Client: Which surface of the target does this antibody cover?

Consultant: Mainly a loop bearing a tyrosine between two lysines, on ribosomal protein uL24 from Wolbachia pipientis wMel. All structures and outcomes here are predictions, with no experiment behind them.

Client: The target sequence is: MSAKIKSGDDVIVLTGKDKGKIGKVIKVIARDAKKKVIVSGVNVHKRHTKPKAGSSGGILNKELAIDISNVATLDPKYKTPTRVGFKVIDGRKVRFAKVSGEVID

The starting Fv is: VH: QVQLQQSGPRLVRPSQTLSLTCAISGDSIDSEPVFWSWIRQSPSRGLEWLGRTFYRSKWHNDYAVSVKSRITVNPDTSRNQFTLQLNSVTPEDTALYYCAREQILPTGNPGVYPDYWGQGTLVTVSS VL: QSALTQPASVSGSPGQSITISCTGTSSEVKDLNSVNWYQQHPDKAPKVLLYEDSKRASGVSSRFSGSKSGNTASLTISGLQAEDQADYHCSSLLSKYRVVFGGGTKLTVL

The two are predicted to dock like this:
Amino acid sequence: MSAKIKSGDDVIVLTGKDKGKIGKVIKVIARDAKKKVIVSGVNVHKRHTKPKAGSSGGILNKELAIDISNVATLDPKYKTPTRVGFKVIDGRKVRFAKVSGEVID
Amino acid sequence: QVQLQQSGPRLVRPSQTLSLTCAISGDSIDSEPVFWSWIRQSPSRGLEWLGRTFYRSKWHNDYAVSVKSRITVNPDTSRNQFTLQLNSVTPEDTALYYCAREQILPTGNPGVYPDYWGQGTLVTVSS
Amino acid sequence: QSALTQPASVSGSPGQSITISCTGTSSEVKDLNSVNWYQQHPDKAPKVLLYEDSKRASGVSSRFSGSKSGNTASLTISGLQAEDQADYHCSSLLSKYRVVFGGGTKLTVL
């Protein structure tokens, strides 16, 4: 269970039209060899919704997945891109930001 | 324009505490993503980064290993300034002291550079 | 002592090109992402010339260019002019965003 990027993490977009945007990871998609991530406020597209009970339908903005290689974890101390490492604290494997050394978990 | 104005004593006796102040205009000390640092310059060691203070949800510090046991850099948000305290000084601490704002580069290659500097304060440590 | 090595002095004649080197240990250059360059005239604070290895700060002439290869960064000044006579410093990052400067290079314009 050595995931470097998890739901709820703060990340920054490294490439593309959303380069430099910061958001929280909504979902990590790792079904095949291609890992993708949905990030709040990133890769936003319009979706048309149909009316249904309790809702009138309309146009909603929805985040679509991007390649996980296009994001980096934000260091909790500096709020800059960081690589993620692992170490054992009290018998538990935890993630840490390599830039600051701060524990992410 | 950002301006950094330094003040503090220019003569300090050995074993005492060196104390300098840097007042900021044109920016706020709690601005993100910048850092606020002290750098000194002497003929024997050239430019030497000492440490910084910065705000990221709370106040943080980083210090050079060579002075870590003796240095404190504190923000003062009410006066929009920050201070250097260097304890237990010796004549080797004689230098031209600068405060600076450090810009952070948001790329995949992390970087920091001082873009605005104070005027400099020559501090002599002597009996 | 500085972890970045610069030559103590360099000289050139007006119109020539000169290069100032900044060399670190392999771990520092490999692990550090950005080298910056500063110009310092007498009795003045340093002024940034280049950041991110080669990007010019606002108002800096295109005569100043930078490069990095292996564990060495270089500042090149083309079309040397009398006002280029100054001290030149490099800097980079150590771990945990700690800054290190080179020892400085005095440029003399003959």

How do they meet?

Consultant: I number each chain sequentially, prefixing the antibody's heavy and light residues with H: and L: and leaving target residues bare. Tyr78 lies against H:Phe35, H:Phe54, H:Arg56 and L:Tyr97. Framework residue H:Asp62 hydrogen-bonds to it and forms a salt bridge with Lys77.

Client: What do H:Pro106Leu and H:Gly108Leu do together in CDR-H3?

Consultant: The modelled interface improves greatly. H:Leu106 rests on Pro81, which the proline only grazed. H:Leu108 reaches Leu14, Ala72, Pro81 and Thr82, where glycine had no stable contact. Covering this largely nonpolar patch probably helps, though neither edit can take the credit alone. This mutant becomes the baseline, the design that further edits build on.

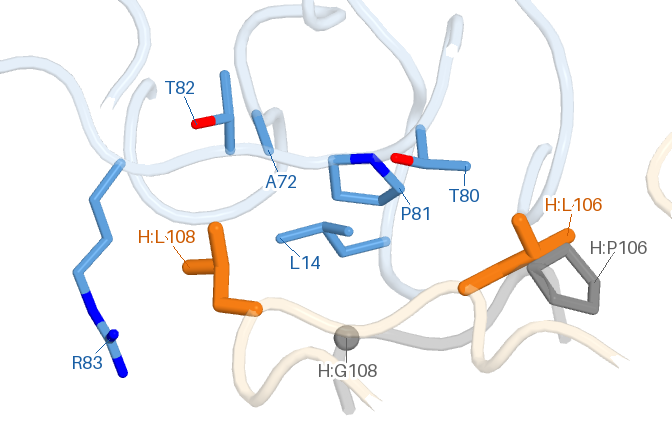
H:Pro106Leu and H:Gly108Leu near Leu14, Ala72, Pro81 and Thr82, with old side chains gray, new ones orange and target residues blue. Only one of the repeated predictions is pictured each time, with dashes for its possible hydrogen bonds; the text goes by what most predictions agree on, which may be fewer bonds.

Client: And H:Ile104Val, in the same loop?

Consultant: Predicted affinity decreases. The shorter valine loses isoleucine's contact with Thr80, and the pose shifts. H:Lys58 gains a salt bridge to Glu102, but H:Arg56 lets go of Tyr78 and Lys79, which may be the greater cost.

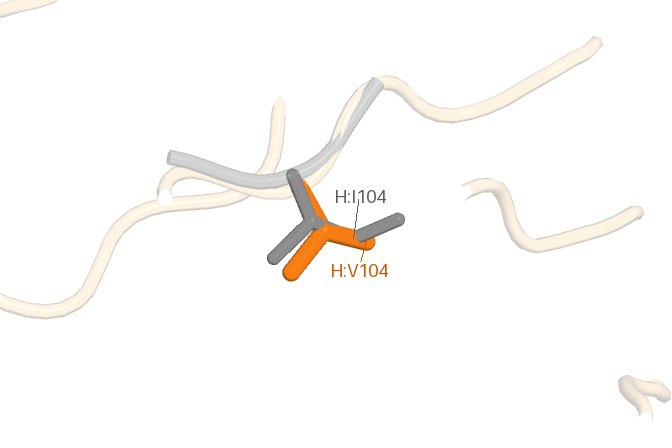
H:Ile104Val, with the old binder overlaid on the new pose.

Client: What about H:Phe54Leu in CDR-H2?

Consultant: It is predicted to impair binding. Phenylalanine touches Lys77 and Tyr78, while leucine keeps only Lys77. The antibody shifts, and H:Arg56 also loses Tyr78. The broad aromatic ring seems to help seat that tyrosine.

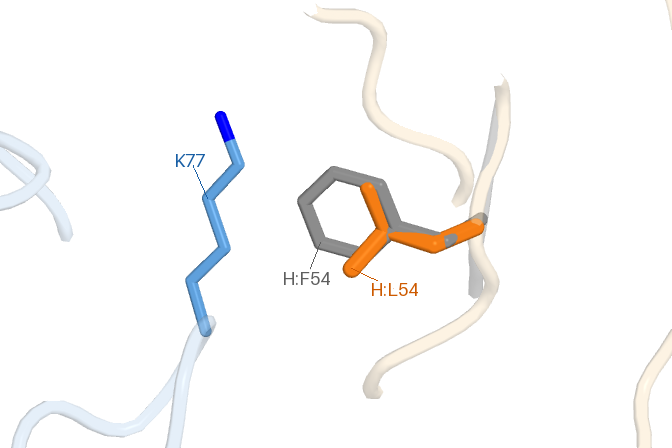
H:Phe54Leu beside Lys77, with the old binder overlaid on the new pose.

Client: How does H:Arg56Ile fare, also in CDR-H2?

Consultant: It gives a predicted loss. Isoleucine still lies against Tyr78 and Lys79, but its side chain cannot donate arginine's hydrogen bond to the Tyr78 backbone, a likely cause. The backbone bond from H:Asn61 to Lys77 goes too.

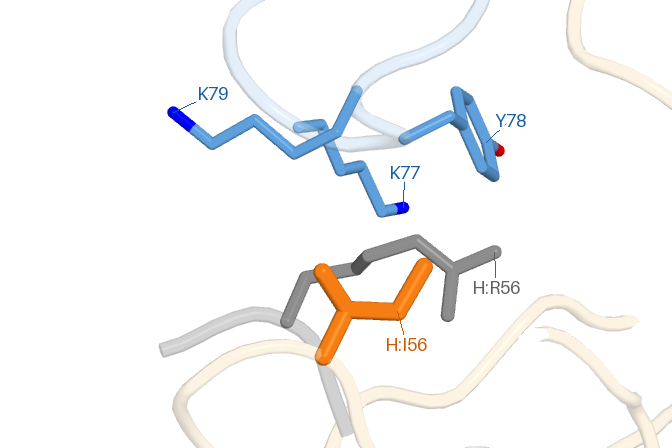
H:Arg56Ile with Lys77, Tyr78 and Lys79.

Client: And H:Thr107Phe in CDR-H3?

Consultant: The modelled interface deteriorates. Threonine only brushes Pro81, whereas phenylalanine reaches Lys19 and Gly20. Meanwhile H:Arg56 loses Tyr78, and H:Asn61 its bond to Lys77. The new contacts apparently fail to repay those losses on the central loop.

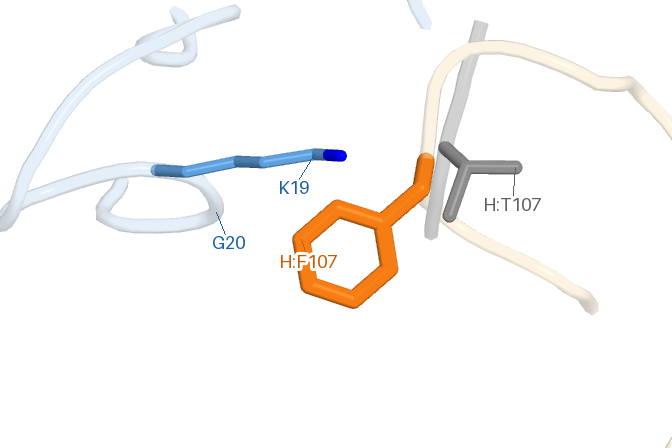
H:Thr107Phe near Lys19 and Gly20, with the old binder overlaid on the new pose.

Client: What happens with H:Asp30Thr in CDR-H1?

Consultant: Predicted affinity decreases. Neither residue touches the target consistently, so local contacts don't explain it. H:Arg56 loses its hold on Tyr78 and Lys79, suggesting an indirect effect.

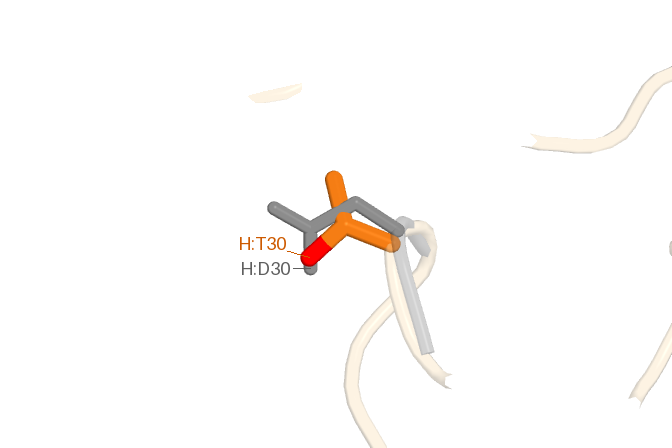
H:Asp30Thr, with the old binder overlaid on the new pose.

Client: What does H:Leu108Glu do?

Consultant: This mutant is a predicted loss. Glutamate keeps Leu14 but gives up Ala72, Pro81 and Thr82. A carboxylate is costly to remove from water and probably suits this patch poorly.

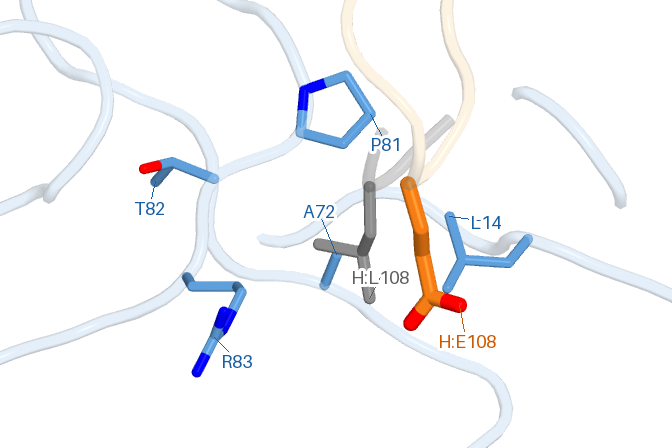
H:Leu108Glu with Leu14, Ala72, Pro81, Thr82 and Arg83.

Client: And H:Arg56Met?

Consultant: The modelled interface deteriorates. Methionine touches Lys77 and Lys79 but loses Tyr78, hydrogen bond included. The pose shifts, and H:Leu108 leaves Ala72 and Pro81. Length and flexibility appear insufficient without arginine's polar tip.

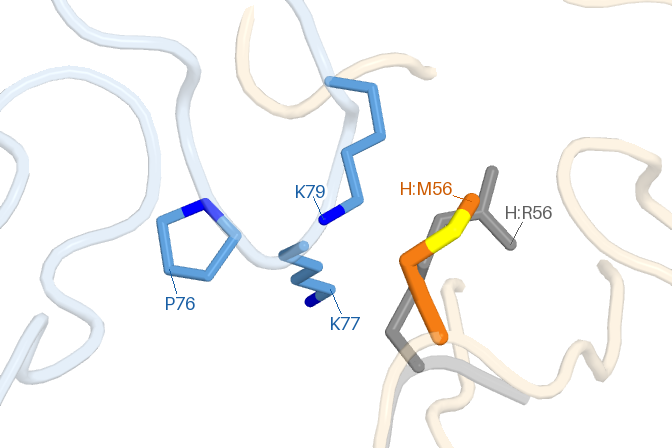
H:Arg56Met near Pro76, Lys77 and Lys79, with the old binder overlaid on the new pose.

Client: What about H:Arg56Glu, which reverses the charge?

Consultant: It is predicted to impair binding. Despite the nearby lysines, glutamate forms no salt bridge and merely rests against Lys79. Both this position and L:Lys96 lose their hydrogen bonds to Tyr78, which again suggests that a donor matters here.

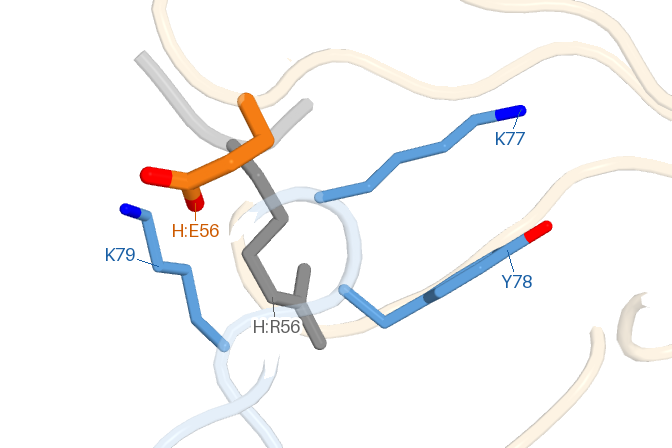
H:Arg56Glu with Lys77, Tyr78 and Lys79.

Client: And H:Phe54Glu?

Consultant: Predicted affinity decreases sharply. No reliable pose emerges, so the new contacts are unknown. Plausibly, a small charged group cannot replace the ring lying against Lys77 and Tyr78.

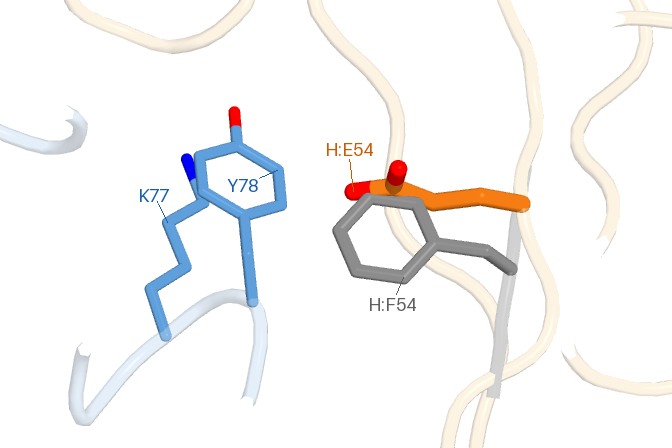
H:Phe54Glu with Lys77 and Tyr78.

Client: How does H:Pro114Ile fare in CDR-H3?

Consultant: It brings a slight predicted gain and joins the baseline. Neither residue has a lasting target contact, so the effect is presumably indirect, perhaps through loop shape. H:Leu108 now touches Arg83, H:Asn109 hydrogen-bonds to it, and L:Tyr97 settles against Thr80, although H:Asn61 loses its bond to Lys77.

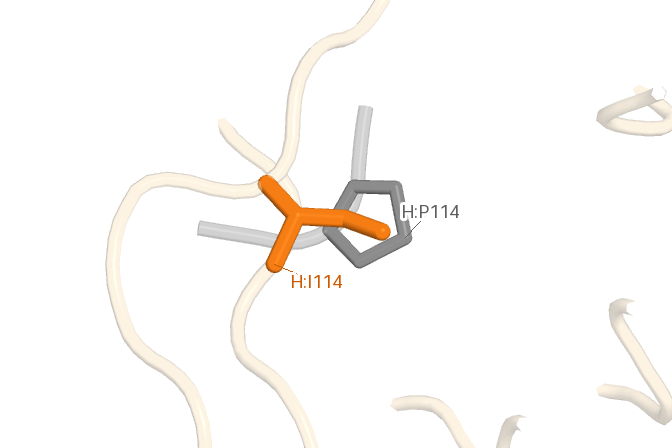
A close view of H:Pro114Ile.

Client: What about H:Asn109Glu, in that loop too?

Consultant: Predicted affinity is essentially unchanged, and the baseline keeps asparagine. The hydrogen bond to Arg83 becomes a salt bridge, but a backbone bond from H:Leu108 to Arg83 disappears. These changes may cancel.

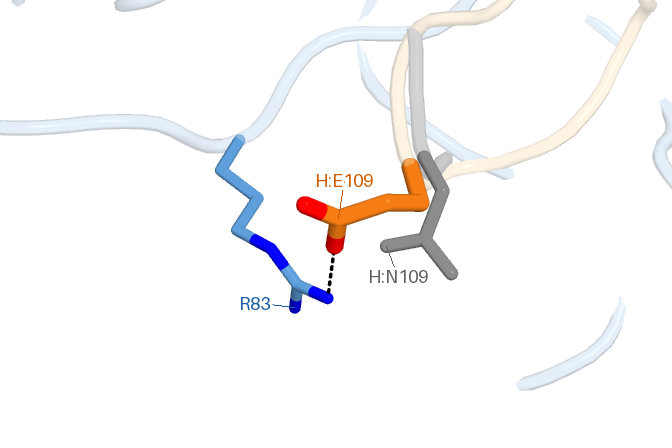
H:Asn109Glu beside Arg83.

Client: And H:Thr107Ile together with H:Leu108Tyr?

Consultant: The modelled interface deteriorates badly. H:Ile107, like threonine, only skims Pro81. H:Tyr108 keeps Leu14, Ala72 and Arg83 but loses Pro81, Thr82 and the backbone bond to Arg83. H:Asn109 loses its bond too. Tyrosine may be too bulky here, though the effects of the two edits cannot be separated.

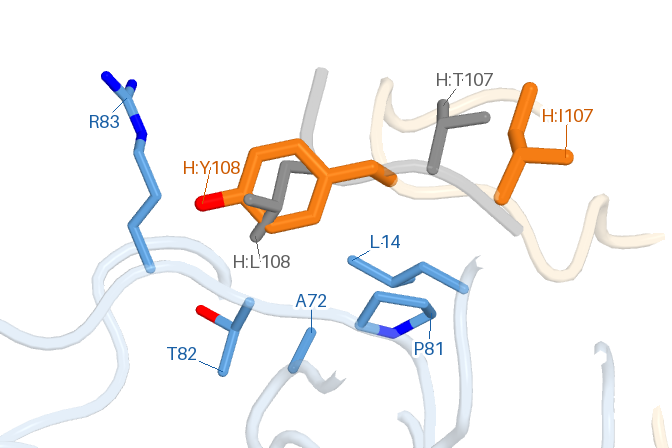
H:Thr107Ile and H:Leu108Tyr with Leu14, Ala72, Pro81, Thr82 and Arg83.

Client: What does H:Ile104Val do on the present baseline?

Consultant: Predicted affinity increases, and the edit is carried forward. With H:Ile114 present, H:Ile104 hardly touches Thr80, and valine does likewise, so shortening it may now cost less than before. The contacts don't explain the gain, and H:Leu108 even loses its backbone bond to Arg83. The same edit can fare differently in a different background.

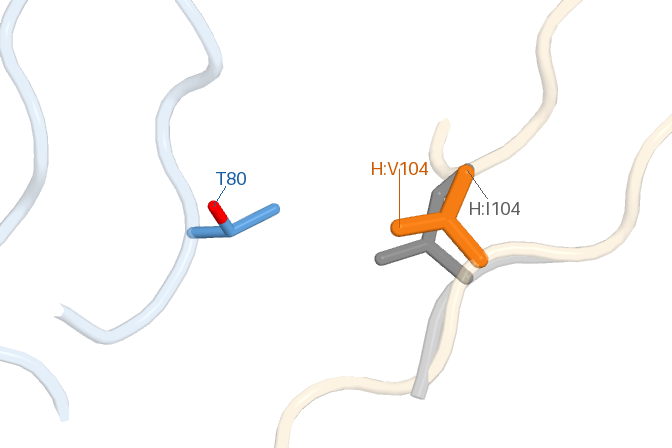
H:Ile104Val beside Thr80.

Client: And H:Arg56Val?

Consultant: That is a large predicted loss. Valine still touches Tyr78 and Lys79 but lacks the hydrogen bond to the Tyr78 backbone. H:Asn109 also loses its bond to Arg83, and L:Tyr97 its packing against Thr80. Together these seem to outweigh the contacts H:Val104 gains with Thr80, and H:Leu108 with Leu14 and Ala72.

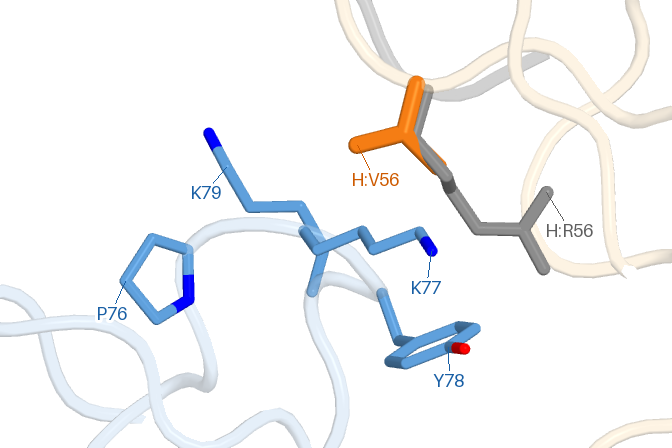
H:Arg56Val with Pro76, Lys77, Tyr78 and Lys79.

Client: Which design comes out best overall?

Consultant: The one carrying H:Ile104Val, H:Pro106Leu, H:Gly108Leu and H:Pro114Ile. Its modelled interface is far better than the starting one, and is predicted with moderate confidence.

Its sequence is: VH: QVQLQQSGPRLVRPSQTLSLTCAISGDSIDSEPVFWSWIRQSPSRGLEWLGRTFYRSKWHNDYAVSVKSRITVNPDTSRNQFTLQLNSVTPEDTALYYCAREQVLLTLNPGVYIDYWGQGTLVTVSS VL: QSALTQPASVSGSPGQSITISCTGTSSEVKDLNSVNWYQQHPDKAPKVLLYEDSKRASGVSSRFSGSKSGNTASLTISGLQAEDQADYHCSSLLSKYRVVFGGGTKLTVL

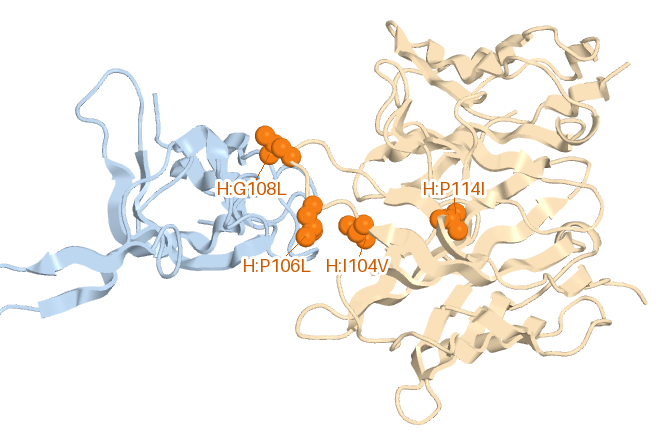
The final complex, with the target pale blue, the binder pale orange and side chains that differ from the start as orange spheres.

Client: So what does this target want from a binder?

Consultant: The predictions favor aromatic rings around Tyr78, from H:Phe35, H:Phe54 and L:Tyr97, with H:Arg56 donating a hydrogen bond to its backbone and H:Asp62 pairing with Lys77. Of these, only H:Phe54 and H:Arg56 are varied here, and every replacement is a predicted loss.

In CDR-H3 they favor leucines at H:106 and H:108, covering Pro81 through Arg83, and a polar partner for Arg83 at H:109, either asparagine or glutamate. H:Val104 and H:Ile114 seem to help indirectly, the valine only in the later background.

They argue against glutamate at H:54, H:56 or H:108, aliphatic replacements at H:54 or H:56, and extra contacts that come at the expense of the hold on Lys77 and Tyr78.